Biochemist: The target is a Clostridium phosphoglycerate mutase, possibly just one domain, and our site spans helices and loops. The binder is an antibody Fv, numbered sequentially along each chain.

Target: MNVGLIRHFKVDYRKSFFMTSKEFKNWEENYNISGVIRKDVELMGINWDKCYSSTLIRAITTAQHVYNDDIIQNDLIRETIIDPIFKSNLKLPYWFWAISGRIAWYFNHKSQQENKIITKEKAEKFVDLLLNEARKEGTENILIFTHGFFMYSLQKELKKRSFTGKLIYSPKNGILYLYKK

Starting binder: VH: EVQLQESGPSLVKPSQTLSLTCSVTGDSITSNSWSWIRKFPGNKLEYMGYIKSNGKARYHPSLKSRISITRDTSKNQHYLQLSSVTTEDTATYYCANINLDYWGEGTLVTVSA VL: DIVLTQSPATLSVTPGDSVSLSCRASQSIFDLVHWYQQKSHESPRLLIKYASELMSGIPSRFSGSGSGTDFTLSINSVETEDFGMYFCQQHLKPLRTFGGGTKLEIK

Backbone model:
């Protein structure tokens, strides 16, 4: 059984390097509605029987460029929500808000509406759904379009379910990462 | 480089079954999905359907009751069958890959009594 | 079904003229449109994929633009070899659809 994970194409959106907490949150909203920069995707010569995508437009659009049949959208594989760790009018680097938010996520800090526990549950629930549907239909090869940060939680869950593959902390856009069982 | 070639009869009588073969070279038919398209007199193109890499086919709704797309993996060929033809099925028939960037040369099929 | 409406149906030009061909989709298809050229007694040839990406071996006088519902194929300085039919094709739904075509002919 093969599960292929692809991070959506690079988003065609220019962001400021320095942001207030409010600007960081608003940047994410504009990012979510922007188009993608297409590139060719290598699918390793595998016949992908079924395709799932996050419901965020950047993932849907990526999947539509790559996969030539029906795409099943699912909210569980959306990008992990990130919130600024505090409200401030100070203009801080975008990486400060991003890194501190993900550290806060790891420690289940109250600033984050989605914490590590919630993200793990989303990955568990999605893999349960995936394996159950694959068993019912006899599908062997499943392609999944998702996001850079969430993909790590999905990889960990797949490996917990005895899939073999590399743990990739910073997946490249439009690259297939293969997990076999 | 993928190459596709259509073959089959150029004349079919009304009510008969139109049967065409697409021969593929340069790629395995099990590693891709393959399409059938036809061009009517008057330059209208119609996408008829495709066969997936797993052998399952999907058809245009207007043709669903009379179309069949199948394959023979040992010959690296896929086939179009269109039953109960009328003169309105007179067209040039093309096979292509799913992305429609590789097309066969096409074969004209005339449906005439 | 996604309907693609091409205009004009026929375009009569002199070699050296620059032209624009229109394709309008009945719903947003993002950038998921391809453009094809078909000369007499030939199969369709893919010119442009994904609204604006010129295929290898296609002359640079061809270009594509647009997103959403409105798409344009442009030919800068038409050459005699460019006469023929031009089709747009939607790539959003697995059952593809084509526009009605534009005939580019010599004036």
């Amino acid at each position: 059984m093969n599960v292929g994970l692809i991070r959506h194409f690079k988003v065609d959106y220019r962001k400021s390097f320095f942001m207030t907490s409010k600007e960081f949150k608003n940047w994410e909203e504009n990012y979510n509605i922007s188009g993608v920069i297409r590139k060719d995707v290598e699918l390793m010569g595998i016949n992908w029987d079924k395709c799932y995508s996050s419901t965020l437009i950047r993932a849907i659009t990526t999947a539509q460029h790559v996969y030539n049949d029906d795409i099943i959208q699912n909210d569980l594989i959306r990008e992990t929500i990130i919130d600024p760790i505090f409200k401030s009018n100070l203009k801080l680097p975008y990486w400060f808000w991003a890194i501190s938010g993900r550290i806060a996520w790891y420690f289940n800090h109250k600033s984050q509406q989605e914490n590590k526990i919630i993200t793990k549950e989303k990955a568990e629930k999605f893999v349960d759904l995936l394996l159950n549907e694959a068993r019912k239909e006899g599908t062997e090869n499943i392609l999944i379009f998702t996001h850079g940060f969430f993909m790590y939680s999905l990889q960990k869950e797949l490996k917990k379910r005895s899939f073999t593959g590399k743990l990739i902390y910073s997946p490249k856009n439009g690259i297939l990462y293969l997990y076999k069982k | 480089e993928v190459q596709l070639q259509e073959s089959g009869p150029s004349l079919v009588k009304p009510s008969q079954t139109l049967s065409l073969t697409c021969s593929v070279t340069g790629d395995s038919i099990t590693s891709n999905s393959w399409s059938w398209i036809r061009k009517f007199p008057g330059n209208k193109l119609e996408y008829m359907g495709y066969i997936k890499s797993n052998g399952k086919a999907r058809y245009h709704p207007s043709l669903k009751s009379r179309i069949s797309i199948t394959r023979d993996t040992s010959k690296n060929q896929h086939y179009l069958q269109l039953s109960s033809v009328t003169t309105e099925d007179t067209a040039t028939y093309y096979c292509a890959n799913i992305n429609l960037d590789y097309w066969g040369e096409g074969t004209l099929v005339t449906v005439s009594a | 079904d996604i309907v693609l409406t091409q205009s004009p149906a026929t375009l009569s030009v002199t070699p050296g003229d620059s032209v624009s061909l229109s394709c309008r989709a009945s719903q947003s298809i993002f950038d998921l449109v391809h453009w094809y050229q078909q000369k007499s007694h030939e199969s369709p040839r893919l010119l442009i994929k994904y609204a604006s990406e010129l295929m290898s071996g296609i002359p640079s006088r061809f270009s594509g633009s647009g997103s959403g519902t409105d798409f344009t194929l442009s030919i800068n300085s038409v050459e005699t070899e460019d006469f023929g039919m031009y089709f747009c094709q939607q790539h959003l739904k697995p059952l593809r659809t084509f526009g009605g075509g534009t005939k580019l002919e010599i004036k």

Structural biologist: The site includes helical I57, I60, T61, Q64 and H65, plus loop residues R38, N47, N68, D69 and D70. All structures and outcomes here are computed, not measured.

Biochemist: Should I expect heavy-chain T to W at position 30, with light-chain Y to E at position 50, to boost binding?

Structural biologist: T30 makes a backbone hydrogen bond to target N47; Y50 packs against target R38 and H65, bonding to H65's backbone. Expect a decline from the baseline, our best design so far. No reliable pose emerges; added bulk or lost ring packing could be responsible.

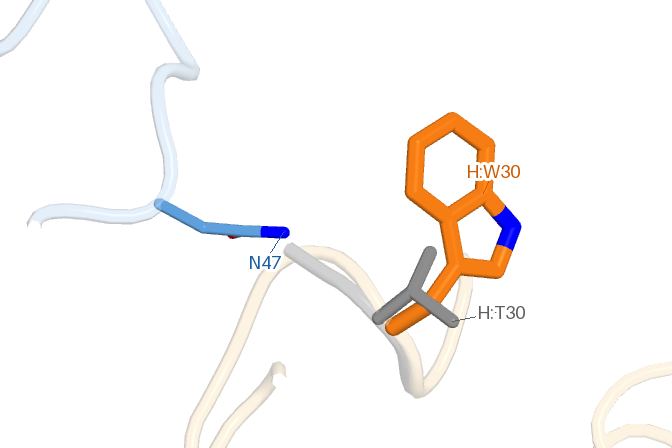
Heavy-chain T to W at position 30, overlaid on the earlier pose near target N47, with the old side chain gray, the new orange and target residues blue. The close-ups each come from a single predicted structure, whose polar contacts are dashed; only those that persist from model to model count as bonds in the text.

Biochemist: With heavy-chain R to K at position 58 and N to K at position 99, would predicted binding suffer?

Structural biologist: R58 forms salt bridges with target D69 and D70; N99 hydrogen-bonds to target N68. Predicted binding improves greatly, making this the baseline. K58 keeps both bridges, and K99 reaches target H65's backbone, perhaps through its greater length. Light-chain F30 adds packing on target I60 and T61, and light-chain D31 pairs with target R38, although contacts with target N47 fade. Neither mutation can take sole credit.

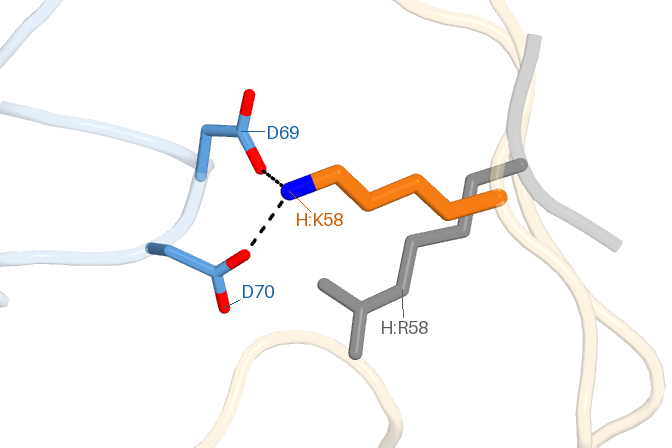
Heavy-chain R to K at position 58, beside target D69 and D70.

Biochemist: Is light-chain F to Y at position 30 a downgrade?

Structural biologist: F30 lies against target I57, I60 and T61. The prediction is an upgrade, and we keep it. Y30 touches the same residues, so contacts don't explain the gain, though a hydroxyl might suit this partly polar patch.

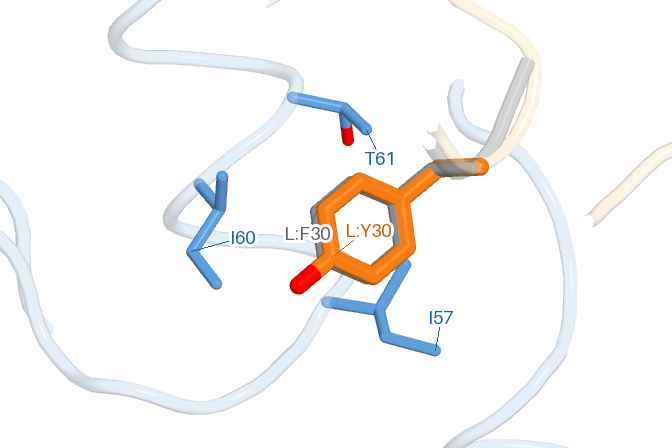
Light-chain F to Y at position 30, beside target I57, I60 and T61.

Biochemist: Is the variant with light-chain Y to A at position 50 and L to N at position 92 predicted to bind worse?

Structural biologist: Y50 packs on target R38 and H65, hydrogen-bonding to the latter; L92 packs on target Q64 and bonds to it through the backbone. Yes, far worse in the model. A50 retains only R38, while N92 trades packing for another hydrogen bond. Heavy-chain K99 also loses target H65. Lost nonpolar surface may outweigh the added bond.

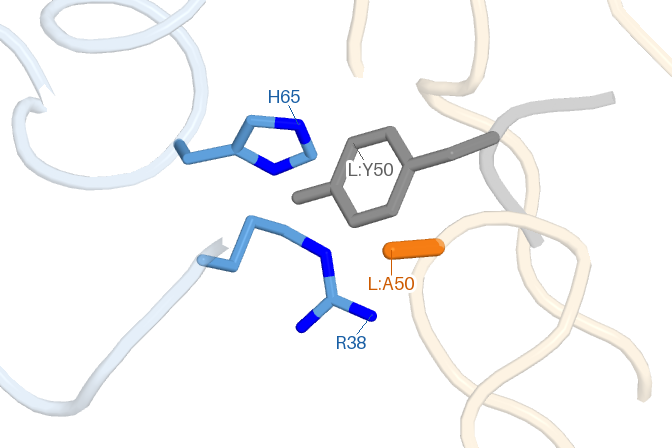
Light-chain Y to A at position 50, beside target R38 and H65.

Biochemist: Claim: heavy-chain K to T at position 52, with light-chain D to F at position 31, improves predicted binding. Agree?

Structural biologist: K52 forms a salt bridge with target D69, and D31 with target R38. I disagree; predicted binding is worse. The pose shifts, with T52 against target D70 and F31 against target I33, S34, G35, I57 and T61. That packing apparently cannot replace two charge pairs.

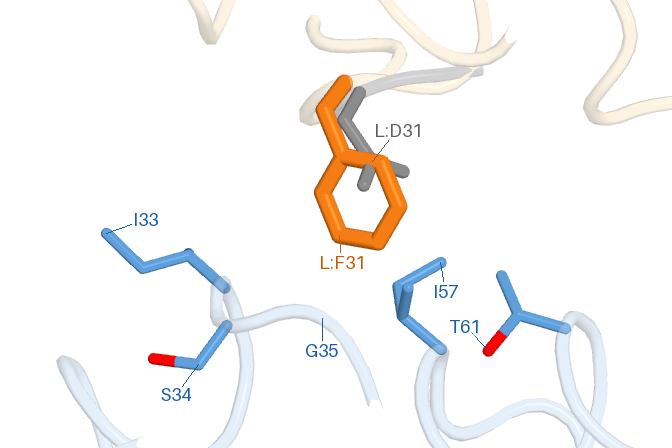
Light-chain D to F at position 31, with the old binder overlaid on the new pose, near target I33, S34, G35, I57 and T61.

Biochemist: What's the verdict on light-chain D to Q at position 31 and E to Q at position 53?

Structural biologist: D31 pairs with target R38, which E53 only grazes. Unfavourable, with much weaker predicted binding. The binder moves, Q31 bonds to target S34's backbone and Q53 to R38, and heavy-chain K52 loses target D69. Neutral amides seem poor substitutes for negative charge near this arginine.

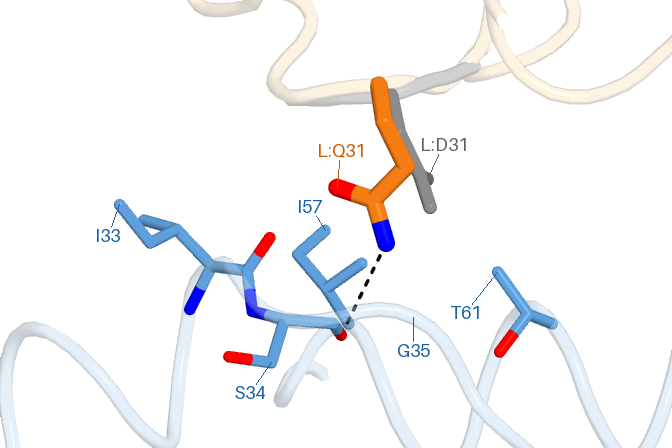
Light-chain D to Q at position 31, with the old binder overlaid on the new pose, near target I33, S34, G35, I57 and T61.

Biochemist: Should I expect light-chain Y to Q at position 50, alone, to boost binding?

Structural biologist: That tyrosine lies against target R38 and H65, hydrogen-bonding to H65. Expect a steep decline, with no dependable pose. Glutamine can hydrogen-bond but lacks a ring, so aromatic packing probably matters here.

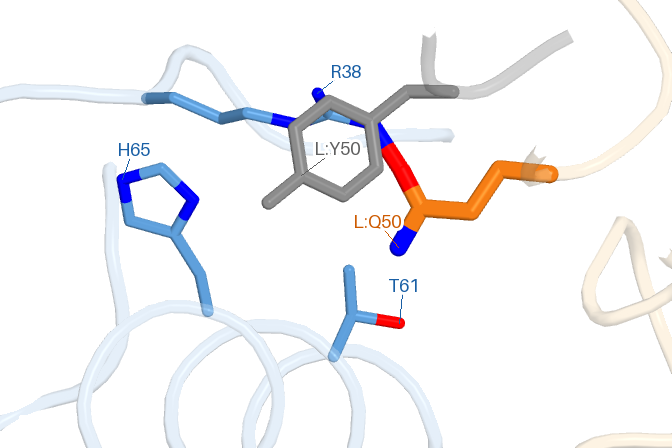
Light-chain Y to Q at position 50, near target R38, T61 and H65.

Biochemist: Would modelled binding suffer with heavy-chain S to D at position 53 and light-chain L to I at position 32?

Structural biologist: S53 brushes target N47; L32 packs on target T61 and Q64. Yes, it is predicted to suffer. Both replacements keep those contacts, but light-chain L92 loses target Q64. Isoleucine's branching might disturb nearby packing, though the cause is unclear.

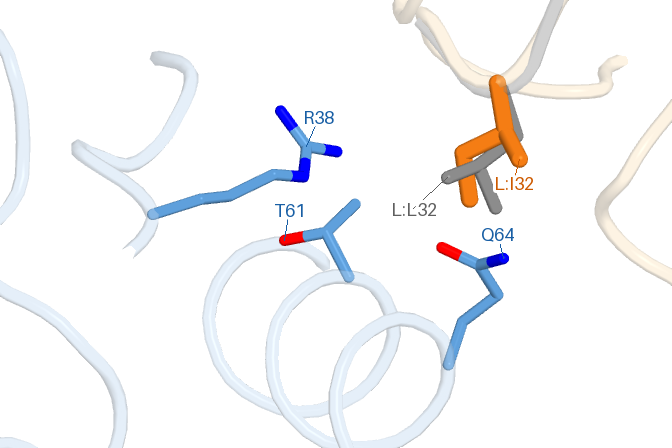
Light-chain L to I at position 32, near target R38, T61 and Q64.

Biochemist: Is heavy-chain I to E at position 98, with light-chain Y to F at position 30, a downgrade?

Structural biologist: I98 rests on target N68; Y30 covers target I57, I60 and T61. Yes, a large predicted downgrade, without a trustworthy pose. F30 allowed docking earlier, so I suspect the glutamate, which puts charge at a packing position near the target's aspartates.

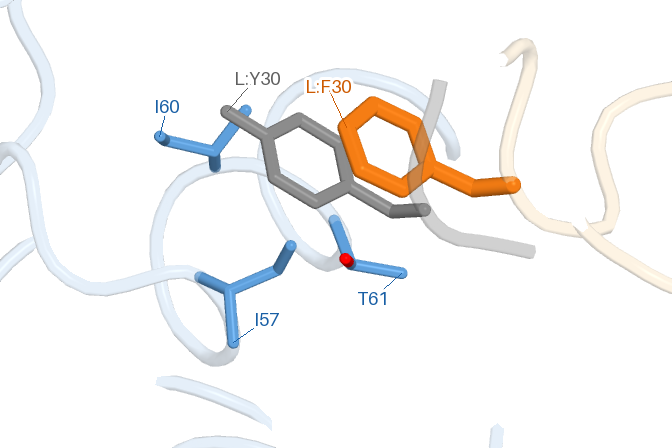
Light-chain Y to F at position 30, beside target I57, I60 and T61.

Biochemist: Is the variant with light-chain L to N at position 32 and P to V at position 94 expected to bind worse?

Structural biologist: L32 contacts target T61 and Q64; P94 sits against target D69 and D70. Far worse, the model says, and docking is uncertain. Losing leucine's nonpolar surface or proline's loop rigidity could explain it.

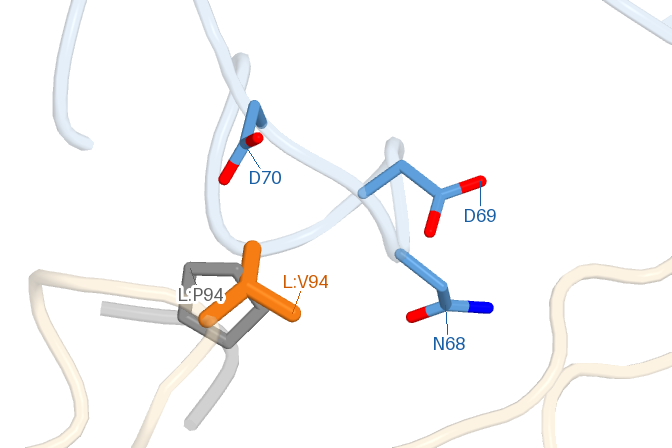
Light-chain P to V at position 94, near target N68, D69 and D70.

Biochemist: Claim: light-chain Y to L at position 30, with Y to D at position 50, gives a better predicted binder. Agree?

Structural biologist: Y30 covers target I57, I60 and T61; Y50 engages target R38 and H65. I disagree; it is computed to bind much worse, with no convincing pose. An acid near R38 apparently cannot compensate for removing both rings.

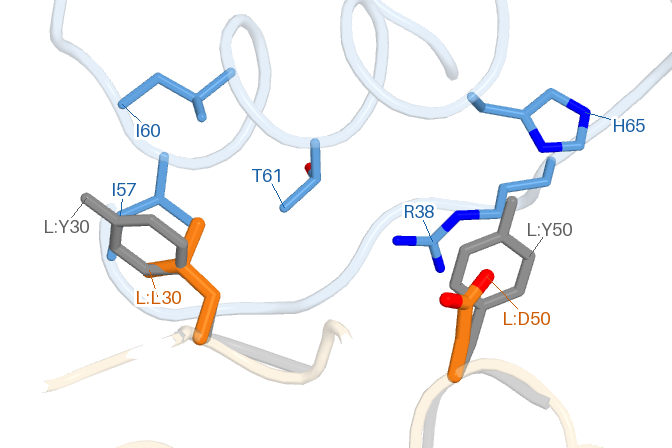
Light-chain Y to L at position 30 and Y to D at position 50, overlaid on the earlier pose near target R38, I57, I60, T61 and H65.

Biochemist: What's the verdict on heavy-chain I to S at position 98 and K to N at position 99?

Structural biologist: I98 packs on target N68; K99 bonds to target H65's backbone. Strongly unfavourable in the prediction, and the placement is unreliable. The starting design docks with N99, so losing isoleucine's packing may compound the loss of lysine's reach.

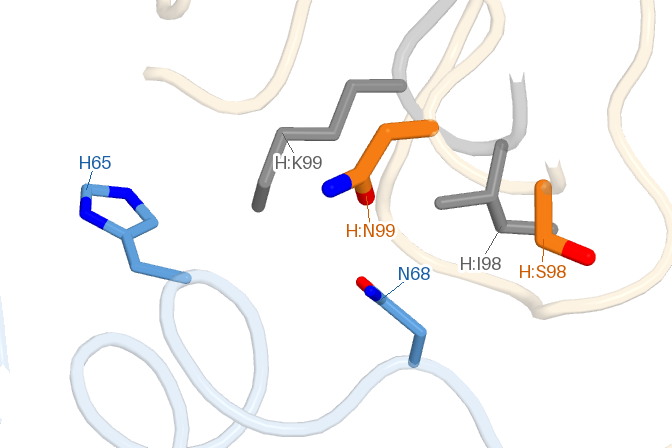
Heavy-chain I to S at position 98 and K to N at position 99, near target H65 and N68.

Biochemist: Should I expect a boost from light-chain Y to V at position 30 and L to F at position 92?

Structural biologist: Y30 spans target I57, I60 and T61; L92 packs on and bonds to target Q64. No, expect a decline. F92 preserves those contacts, but V30 only skims T61, probably being too short. The bond from heavy-chain K99 to target H65 and the bridge from light-chain D31 to target R38 also disappear.

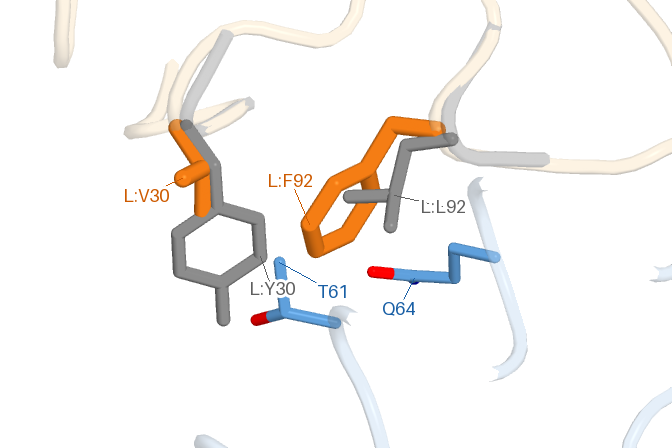
Light-chain Y to V at position 30 and L to F at position 92, with the old binder overlaid on the new pose, near target T61 and Q64.

Biochemist: Would computed binding suffer with heavy-chain K to S at position 99 and light-chain L to V at position 92?

Structural biologist: K99 reaches target H65's backbone, and L92 holds target Q64. Yes, badly, by the prediction. The pose shifts, S99 hardly reaches target N68, V92 grazes Q64, and light-chain D31 loses its bridge to target R38. The shorter side chains plausibly leave gaps.

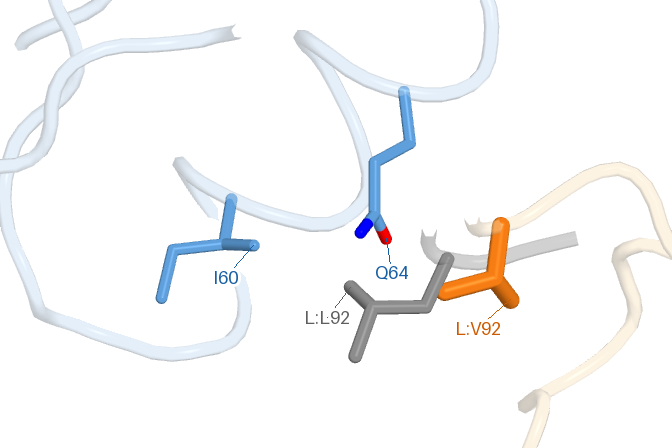
Light-chain L to V at position 92, near target I60 and Q64.

Biochemist: Is heavy-chain I to T at position 98, with light-chain Y to F at position 50, a downgrade?

Structural biologist: I98 leans on target N68; Y50 packs on target R38 and H65, hydrogen-bonding to H65. Yes, a large computed downgrade, with no settled pose. Threonine offers less nonpolar surface and phenylalanine lacks the hydroxyl; either could matter.

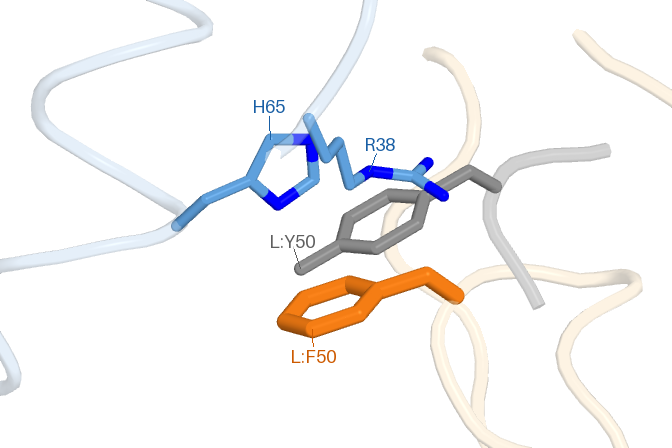
Light-chain Y to F at position 50, beside target R38 and H65.

Biochemist: Is the variant with heavy-chain Y to W at position 50 predicted to bind worse?

Structural biologist: This tyrosine hydrogen-bonds to target D69. Yes, predicted binding is far worse. W50 makes only glancing contact with target N68 and D69, suggesting that the larger ring cannot replace a well-placed hydroxyl.

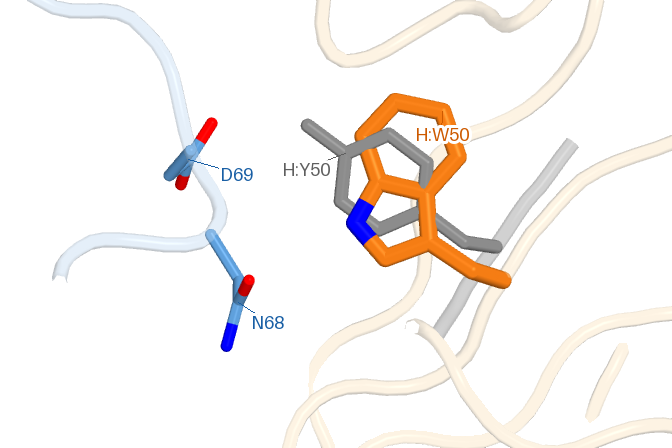
Heavy-chain Y to W at position 50, beside target N68 and D69.

Biochemist: Claim: heavy-chain S to Y at position 33, with light-chain H to N at position 91, strengthens modelled binding. Agree?

Structural biologist: S33 has no consistent target contact, and H91 just brushes target Q64. I agree; predicted binding improves, and this variant becomes the baseline. Y33 packs on target N68 and D69, while N91 stays marginal. The ring may fill unused space, though neither mutation is isolated.

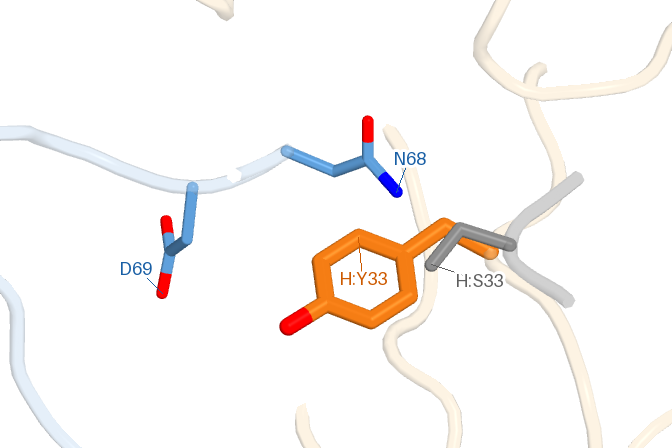
Heavy-chain S to Y at position 33, beside target N68 and D69.

Biochemist: Which design is best overall?

Structural biologist: That last variant, predicted to bind far better than the start, with a confidently modelled interface. It carries heavy-chain Y33, K58 and K99, and light-chain Y30 and N91.

Final binder: VH: EVQLQESGPSLVKPSQTLSLTCSVTGDSITSNYWSWIRKFPGNKLEYMGYIKSNGKAKYHPSLKSRISITRDTSKNQHYLQLSSVTTEDTATYYCANIKLDYWGEGTLVTVSA VL: DIVLTQSPATLSVTPGDSVSLSCRASQSIYDLVHWYQQKSHESPRLLIKYASELMSGIPSRFSGSGSGTDFTLSINSVETEDFGMYFCQQNLKPLRTFGGGTKLEIK

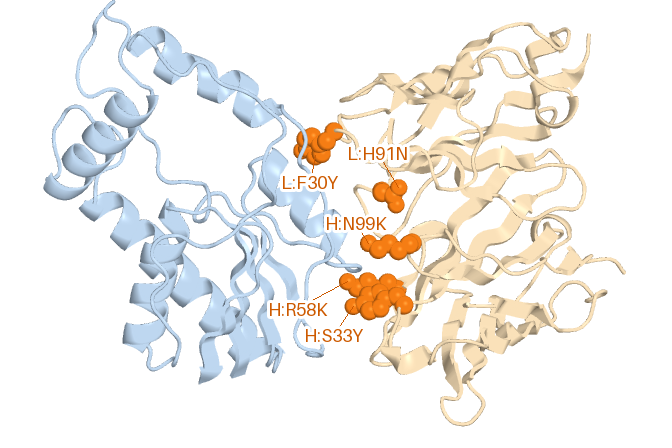
The final complex, with the target pale blue, the binder pale orange and side chains differing from the start as orange spheres.

Biochemist: So what does this target want?

Structural biologist: Around target N68, D69 and D70, the predictions favour positive charge from heavy-chain K52 and K58, a hydroxyl from heavy-chain Y50, and packing from heavy-chain Y33 and I98 and light-chain P94. Along target I57 to Q64, they favour light-chain Y30 and leucines at 32 and 92. Target R38 and H65 suit light-chain D31 and Y50, with heavy-chain K99 reaching H65's backbone.

They disfavour replacing either Y50, neutralising the salt bridges, and making the packing residues smaller or more polar. The preferences for light-chain Y30 and both Y50s rest on single mutations; the others are less certain, being inferred from pairs.